# Recognizing a Phosphatidylethanolamine-Binding Protein with a Minibinder

A β-sheet surface poses a problem of fit: a partner must cover aliphatic and aromatic side chains while accommodating backbone amides and the charges around them. Such a site, on a phosphatidylethanolamine-binding protein from Apocrita, was the target of a 94-residue minibinder. All structures and binding outcomes described here were calculated, not measured.

Target sequence: MAHDLMLVEAMTNAMTLSCVDADVPTRKGYNREFRHWLVGNIPEENIAKGEVLAEYVGPAPPKGSGKHRYIFLVYKQNQGSITFDERRLSNRDGPQRKRFNIKKFAEKYSLEGPIAGNFMRAEYDDNVPTYAKLLGF

Starting binder: SVVVVAQDFEEDPEEAFDAALADYLSDEELARTRERYRRAVARLRAEGVDEVVIDPPPPEATPEEVAAFLRRLFRRDGSPRPLDLSRVRRRRRS

Predicted structure:
């Protein structure tokens, strides 16, 4: 039974999922981490039924800042449901997302893990201007 | 504007994986997931894929859309998933 079953095992308990940008403002990371998404109390694998602590904000790396690593981490909540004493962040809250410390967050709530992880990288690209118009620029 | 480069196979895939996740995963978890990542990259390279570009969920994606994207990053058994080639854009190298 390879590592392929780790996420399935976590789904028998409530989970916490995070997405953080480790390279804020650049690879030097002195404002790391920027929390892009944080969801707790996820039942099994149904992320949409989880308790959103920070609403998703998609990648928006500035022109010239290089590639940013977006790290997805899954933690197991061994004691089931948690009462999170965290300020909830909407997709309009930016400054409060900076200098997050996912390790200390996991320690605060006694989360096990991370038990799974993945990543992607994103950079500014002149050839994809679509979202500027949608956002009113 | 924003574009996401999900994978970049020009780099040493083991080093890229470790650089991305070593600060976050335990040594045991890192070792377990690195091999799956290495195999996935090797398979794509054997198919002639040098770089994969995908679009992430947009900045205002709903929780359901983000969850669907995340499920594309992981198989149902929790292992990392190779990129969905049906939505791949190749970056020109020369």

In the starting model, binder helix 1 lay against target Ile71 and Phe119, and helix 3 against target Trp37, Tyr56 and Phe72. Each trial mutated the current lead and was compared with it.

## Trial 1: Val2→Gly

Val2→Gly was predicted to bind better and became the lead. Valine, in the binder's N-terminal loop, had made no steady contact, whereas glycine grazed target Asp125, Asn127 and Tyr131. Binder Phe74 also reached target Val74. Removing a branched side chain may have let the terminus settle closer.

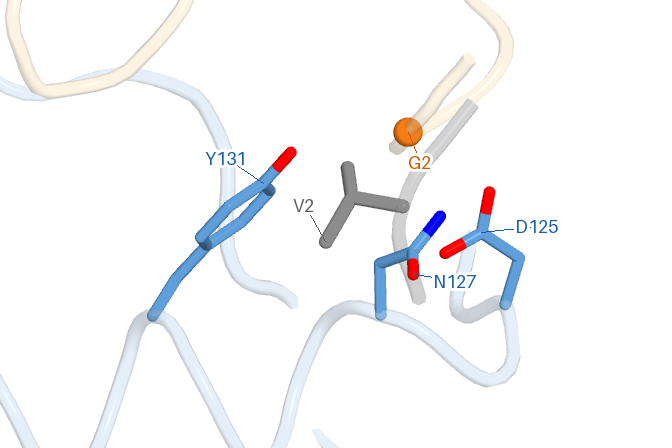
Val2→Gly near target Asp125, Asn127 and Tyr131, with the old binder laid onto the new pose (old side chain gray, new orange, target blue). Each close-up shows one of several predicted models, with close polar atoms joined by dashes; the description keeps to bonds found in a majority of the models.

## Trial 2: Val4→Ala, Tyr24→Phe, Phe69→Tyr

The calculation strongly disfavored Val4→Ala, Tyr24→Phe and Phe69→Tyr together. No reliable pose emerged. In the lead, loop residue Tyr24 had hydrogen-bonded to target Glu33, which phenylalanine cannot do. Val4 had only brushed the target, as had Phe69, where tyrosine would put a hydroxyl near nonpolar target Phe72 and Met120. The blame could not be apportioned.

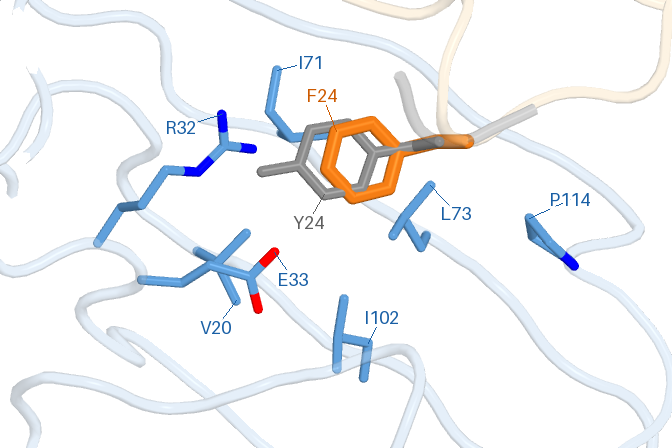
Tyr24→Phe among target Glu33, Ile71, Leu73 and Ile102.

## Trial 3: Phe69→Leu

Phe69→Leu alone was predicted to bind worse. The binder again lacked a dependable placement, although this helix 3 ring had made only light contact with target Phe72 and Met120. Its shape may have supported the binder's own packing.

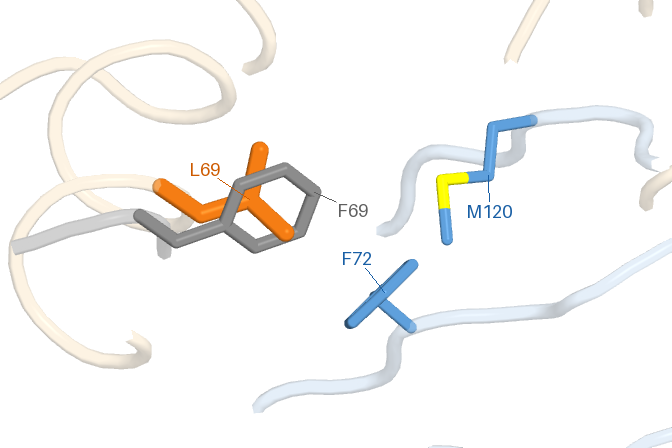
Phe69→Leu beside target Phe72 and Met120.

## Trial 4: Val66→Leu

Val66→Leu was favored by the calculation and carried forward. Both side chains, on helix 3, packed against target Trp37 and Tyr56. Binder Phe69 now rested on target Phe72, while binder Ala67 lost its packing on target Ile47. Leucine reaches farther and suits helices better than β-branched valine, and either property could have helped.

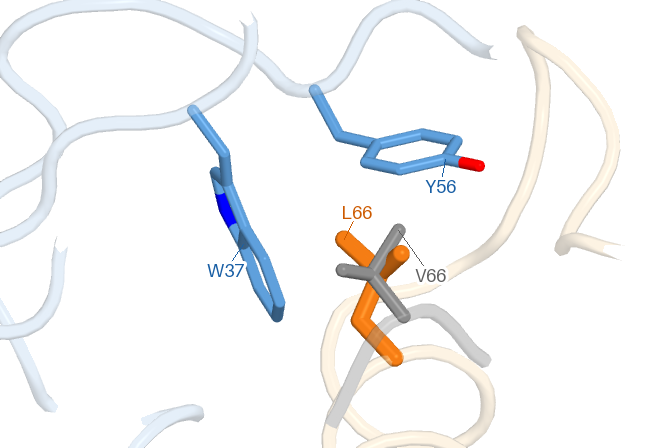
Val66→Leu against target Trp37 and Tyr56.

## Trial 5: Val4→Ser, Thr33→Phe

Val4→Ser with Thr33→Phe left predicted binding essentially unchanged, and the lead stood. On helix 2, threonine had skimmed target Gly117, whereas phenylalanine covered target Ile115 and Ala116. Ser4 lightly touched the target, and binder Phe17 met target Phe119. The added contacts brought no net advantage.

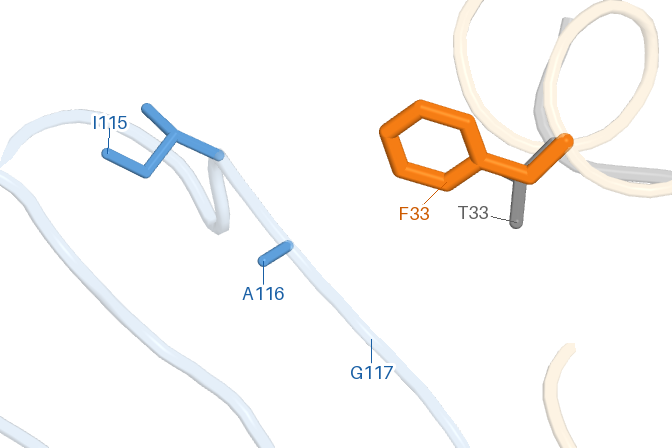
Thr33→Phe beside target Ile115, Ala116 and Gly117.

## Trial 6: Leu21→Met, Thr33→Phe, Glu60→Asp

Leu21→Met, Thr33→Phe and Glu60→Asp gave a design predicted to bind better, and all three were kept. On helix 1, methionine retained leucine's contacts with target Ile71, Asn118 and Phe119 and added Gly117. Phe33 spanned target Ile115 through Gly117, while position 60 stayed off the interface. The pose shifted, and binder Gly2 and Val4 formed backbone hydrogen bonds with target Asp125 and Glu123. Flexible methionine and a flat ring plausibly suited the low relief around a glycine, but neither was tested alone.

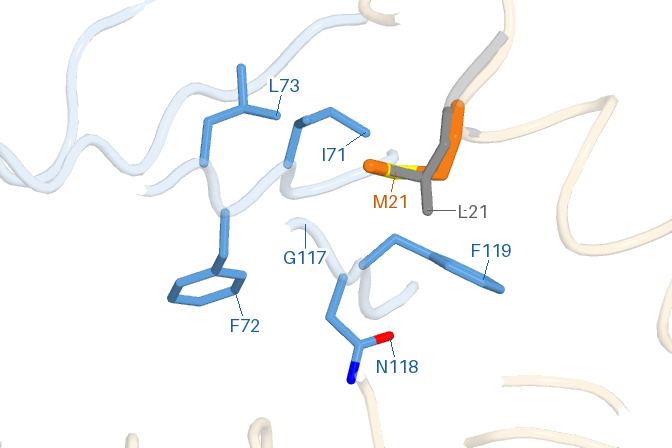
Leu21→Met near target Ile71, Gly117, Asn118 and Phe119.

## Trial 7: Phe33→Ile, Leu70→Ala, Leu73→His, Pro80→Leu

Predicted binding was far worse with Phe33→Ile, Leu70→Ala, Leu73→His and Pro80→Leu. Ile33 held only target Ala116. On helix 3, Ala70 kept target Trp37 but lost Leu17, Ile47 and Phe72, and His73 kept the backbone hydrogen bond to target Asn118 but no longer packed on Phe72. Leu80 covered more surface than proline had, apparently too little to offset the stripped hydrophobic core.

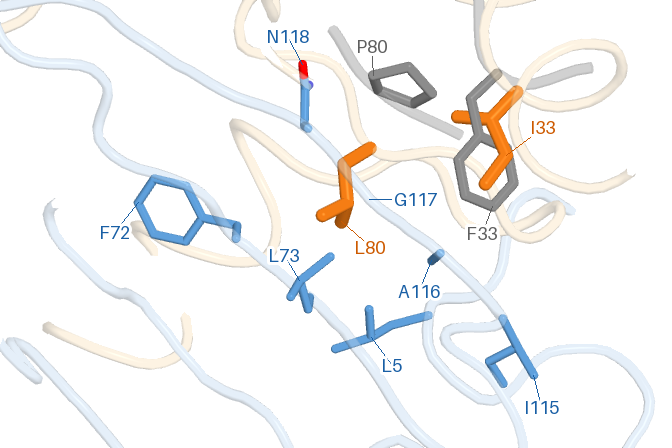
Pro80→Leu and Phe33→Ile around target Phe72 and Ile115 through Asn118.

## Trial 8: Phe17→Tyr, Tyr24→Leu, Leu66→Val, Phe74→Gln

Phe17→Tyr, Tyr24→Leu, Leu66→Val and Phe74→Gln were heavily disfavored by the calculation. The complex could not be modelled with confidence. All four original residues had packed on the target, with Tyr24 also hydrogen-bonding and Phe74 covering target Phe72, Val74 and Ala116 through Asn118. Losing those two rings was a plausible cause, though unproven.

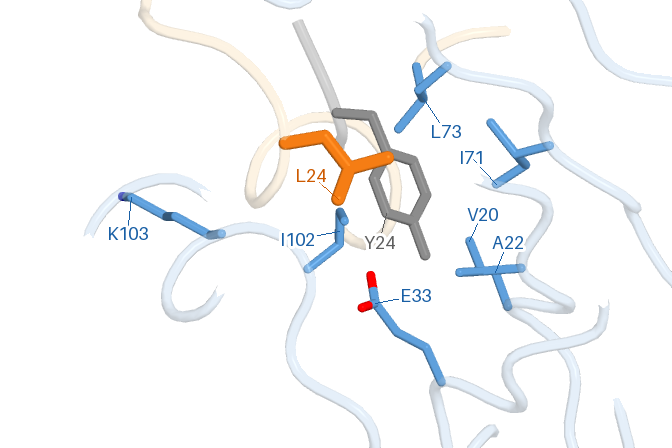
Tyr24→Leu among target Ala22, Glu33, Ile71, Leu73 and Ile102.

## Trial 9: Val4→Ser, Arg43→Glu, Asp50→Glu, Leu83→Ser

The calculation favored Val4→Ser, Arg43→Glu, Asp50→Glu and Leu83→Ser, and this design took the lead. None of the new residues touched the target steadily, and the N-terminal loop lost its backbone hydrogen bonds to target Arg121, Glu123 and Asp125. The contacts did not explain the gain.

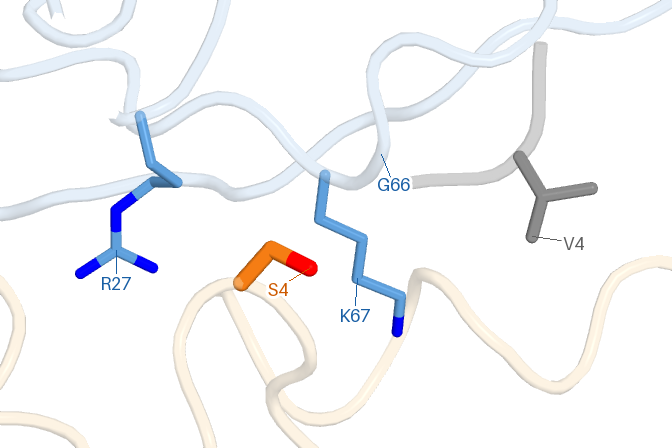
Val4→Ser with target Arg27, Gly66 and Lys67, the old binder laid onto the new pose.

## Trial 10: Leu66→Glu, Phe74→Leu

With Leu66→Glu and Phe74→Leu, the binder was predicted to bind worse. Glu66 kept target Tyr56 but lost Trp37, and Leu74 no longer reached target Val74 or Ala116. The backbone hydrogen bond from binder Pro57 to target Tyr56 also disappeared. A carboxylate is costly to bury against aromatic rings and leucine covers less than phenylalanine, so both mutations may have contributed.

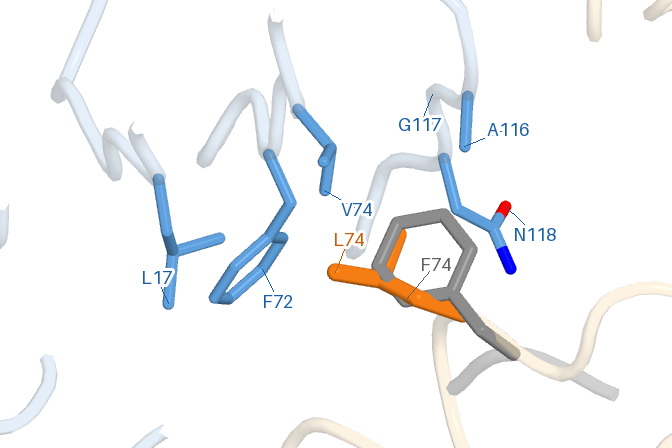
Phe74→Leu near target Phe72, Val74, Ala116, Gly117 and Asn118.

## Trial 11: Ala6→Gln, Phe33→Tyr, Tyr37→Asn

Ala6→Gln, Phe33→Tyr and Tyr37→Asn were disfavored as a set. Tyr33 traded nonpolar packing for a hydrogen bond to the backbone of target Ile115. One turn along helix 2, Asn37 lost tyrosine's contact with target Phe119, and Gln6 found no partner. A new polar bond seemed a poor exchange for two packed rings.

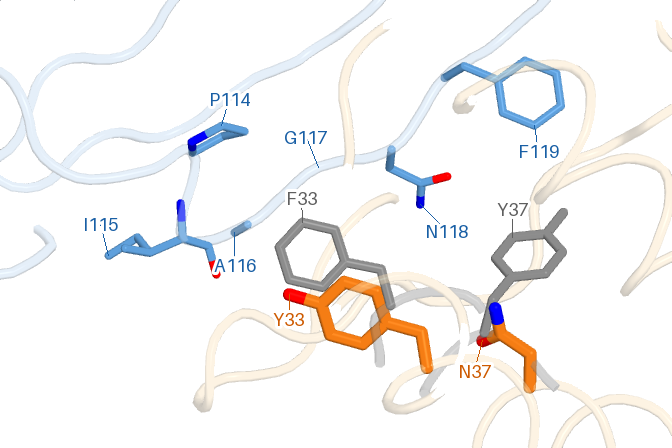
Phe33→Tyr and Tyr37→Asn along target Pro114 through Phe119.

## Trial 12: Glu29→Ala, Ala42→Asp

Glu29→Ala with Ala42→Asp was predicted to bind better and became the current lead. Both lay on helix 2. Alanine gave up glutamate's packing on target Pro114, position 42 remained out of contact, and binder Ser1 gained a backbone hydrogen bond to target Asn127. Removing a charge beside a nonpolar patch may have helped, but the mutations were not separated.

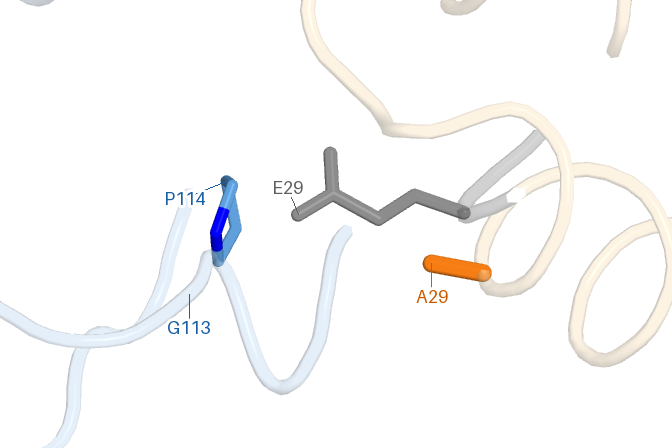
Glu29→Ala near target Gly113 and Pro114.

## Trial 13: Ala6→Thr, Ser86→Pro, Arg90→Leu

The calculation disfavored Ala6→Thr, Ser86→Pro and Arg90→Leu. Thr6 paired its backbone with target Arg121, and binder Gly2 and Ser4 made similar bonds. Binder Ser1 lost target Asn127, and binder Phe74 lost target Val74. Positions 86 and 90 never engaged the target and may have acted through the binder's conformation. More backbone pairing was not enough.

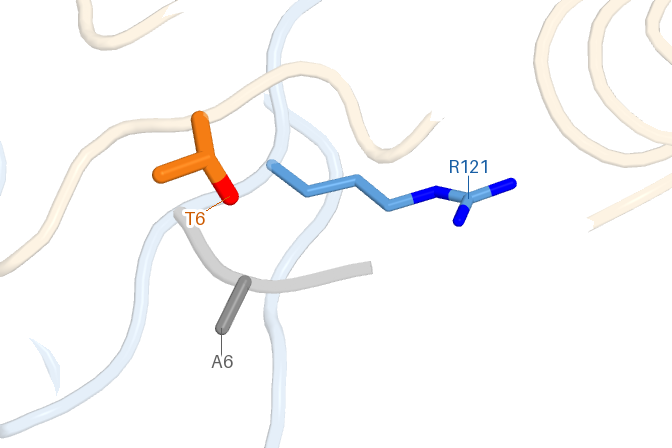
Ala6→Thr near target Arg121, with the old binder laid onto the new pose.

## Trial 14: Leu66→Val

Reverting Leu66→Val was predicted to weaken binding. Valine still packed on target Trp37 and Tyr56, while helix 3 rearranged its contacts, gaining target Ile47 through binder Ala67. The result agreed with trial 4: leucine was preferred in both backgrounds, probably for its fit, since its partners were the same.

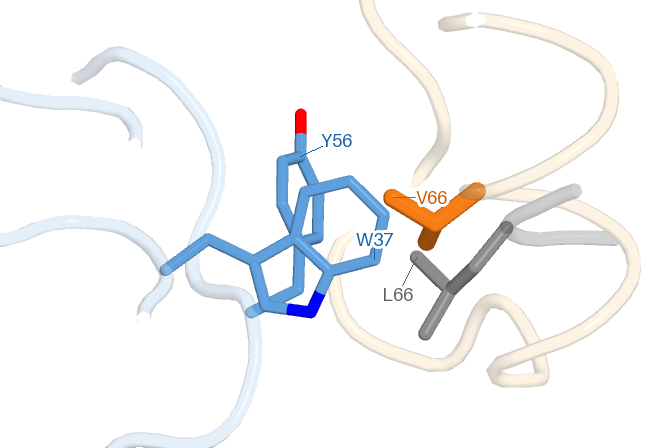
Leu66→Val against target Trp37 and Tyr56.

## Trial 15: Arg87→Gly

Arg87→Gly made no appreciable difference to predicted binding and was not kept. This C-terminal loop position contacted the target in neither design. Binder Ser1 lost its bond to target Asn127, suggesting that this bond mattered little.

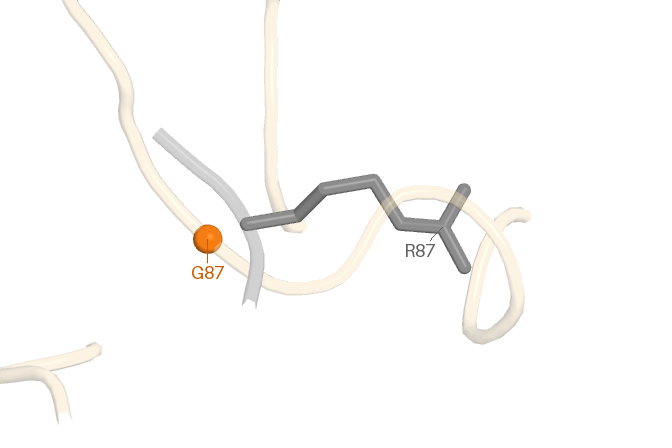
Arg87→Gly, with no target residue close enough to be drawn.

## Trial 16: Tyr24→Asp

Tyr24→Asp was predicted to bind worse. Aspartate still touched target Ile71 and Leu73 but lost Ala22 and Ile102, and it placed a negative charge near target Glu33, formerly tyrosine's hydrogen-bond partner. Repulsion and reduced packing were the likely causes.

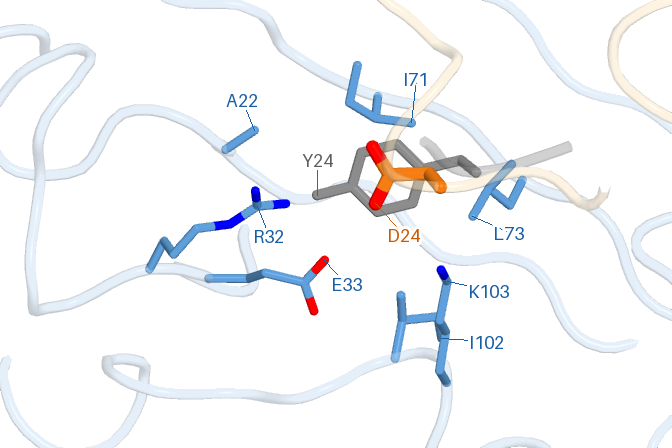
Tyr24→Asp among target Ala22, Glu33, Ile71, Leu73 and Ile102.

## Trial 17: Gln7→Ile, Ala67→Leu, Pro80→Gln

Gln7→Ile, Ala67→Leu and Pro80→Gln together were disfavored by the calculation. Leu67 packed on target Ile47, which alanine had only grazed, while Ile7 lost a faint contact with target Arg121. Gln80 loosened from target Asn118, and neighboring binder Arg81 lost its backbone hydrogen bond there. Proline's rigidity may have held this loop in place.

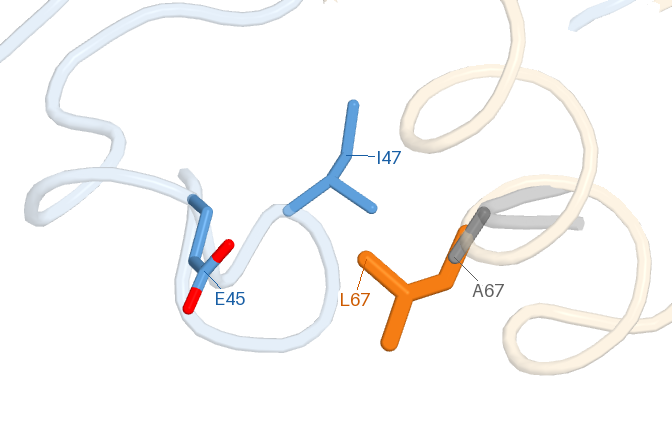
Ala67→Leu near target Glu45 and Ile47.

## The resulting design

The best design overall came from trial 12. It was predicted to bind far better than the start, with a confidently modelled interface. It carried Val2→Gly, Val4→Ser, Leu21→Met, Glu29→Ala, Thr33→Phe, Ala42→Asp, Arg43→Glu, Asp50→Glu, Glu60→Asp, Val66→Leu and Leu83→Ser.

Final binder: SGVSVAQDFEEDPEEAFDAAMADYLSDEALARFRERYRRAVDELRAEGVEEVVIDPPPPDATPEELAAFLRRLFRRDGSPRPSDLSRVRRRRRS

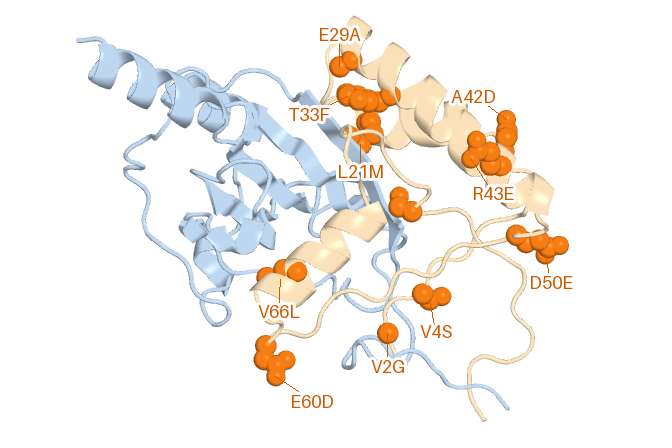
The whole final complex, with the target pale blue, the binder pale orange and side chains that differ from the start as orange spheres.

## What the target asks of a binder

The predictions favored broad nonpolar coverage. Single mutations supported binder leucine at 66 against target Trp37 and Tyr56, phenylalanine at 69 beside target Phe72 and Met120, and glycine at 2. They also supported tyrosine at 24, whose ring packed among the target's aliphatic residues and whose hydroxyl suited target Glu33.

Evidence from combined mutations was less direct. It favored binder Leu70, Leu73 and Phe74 over the target surface around Trp37 and Phe72, and binder Met21, Phe33 and Tyr37 along target Ile115 through Phe119, with Pro80 at target Asn118.

The calculations argued against acidic residues at binder positions 24 and 66, and against shrinking the packed hydrophobic side chains or making them polar. Extra backbone hydrogen bonds at the binder's N-terminus were no dependable guide to better predicted binding.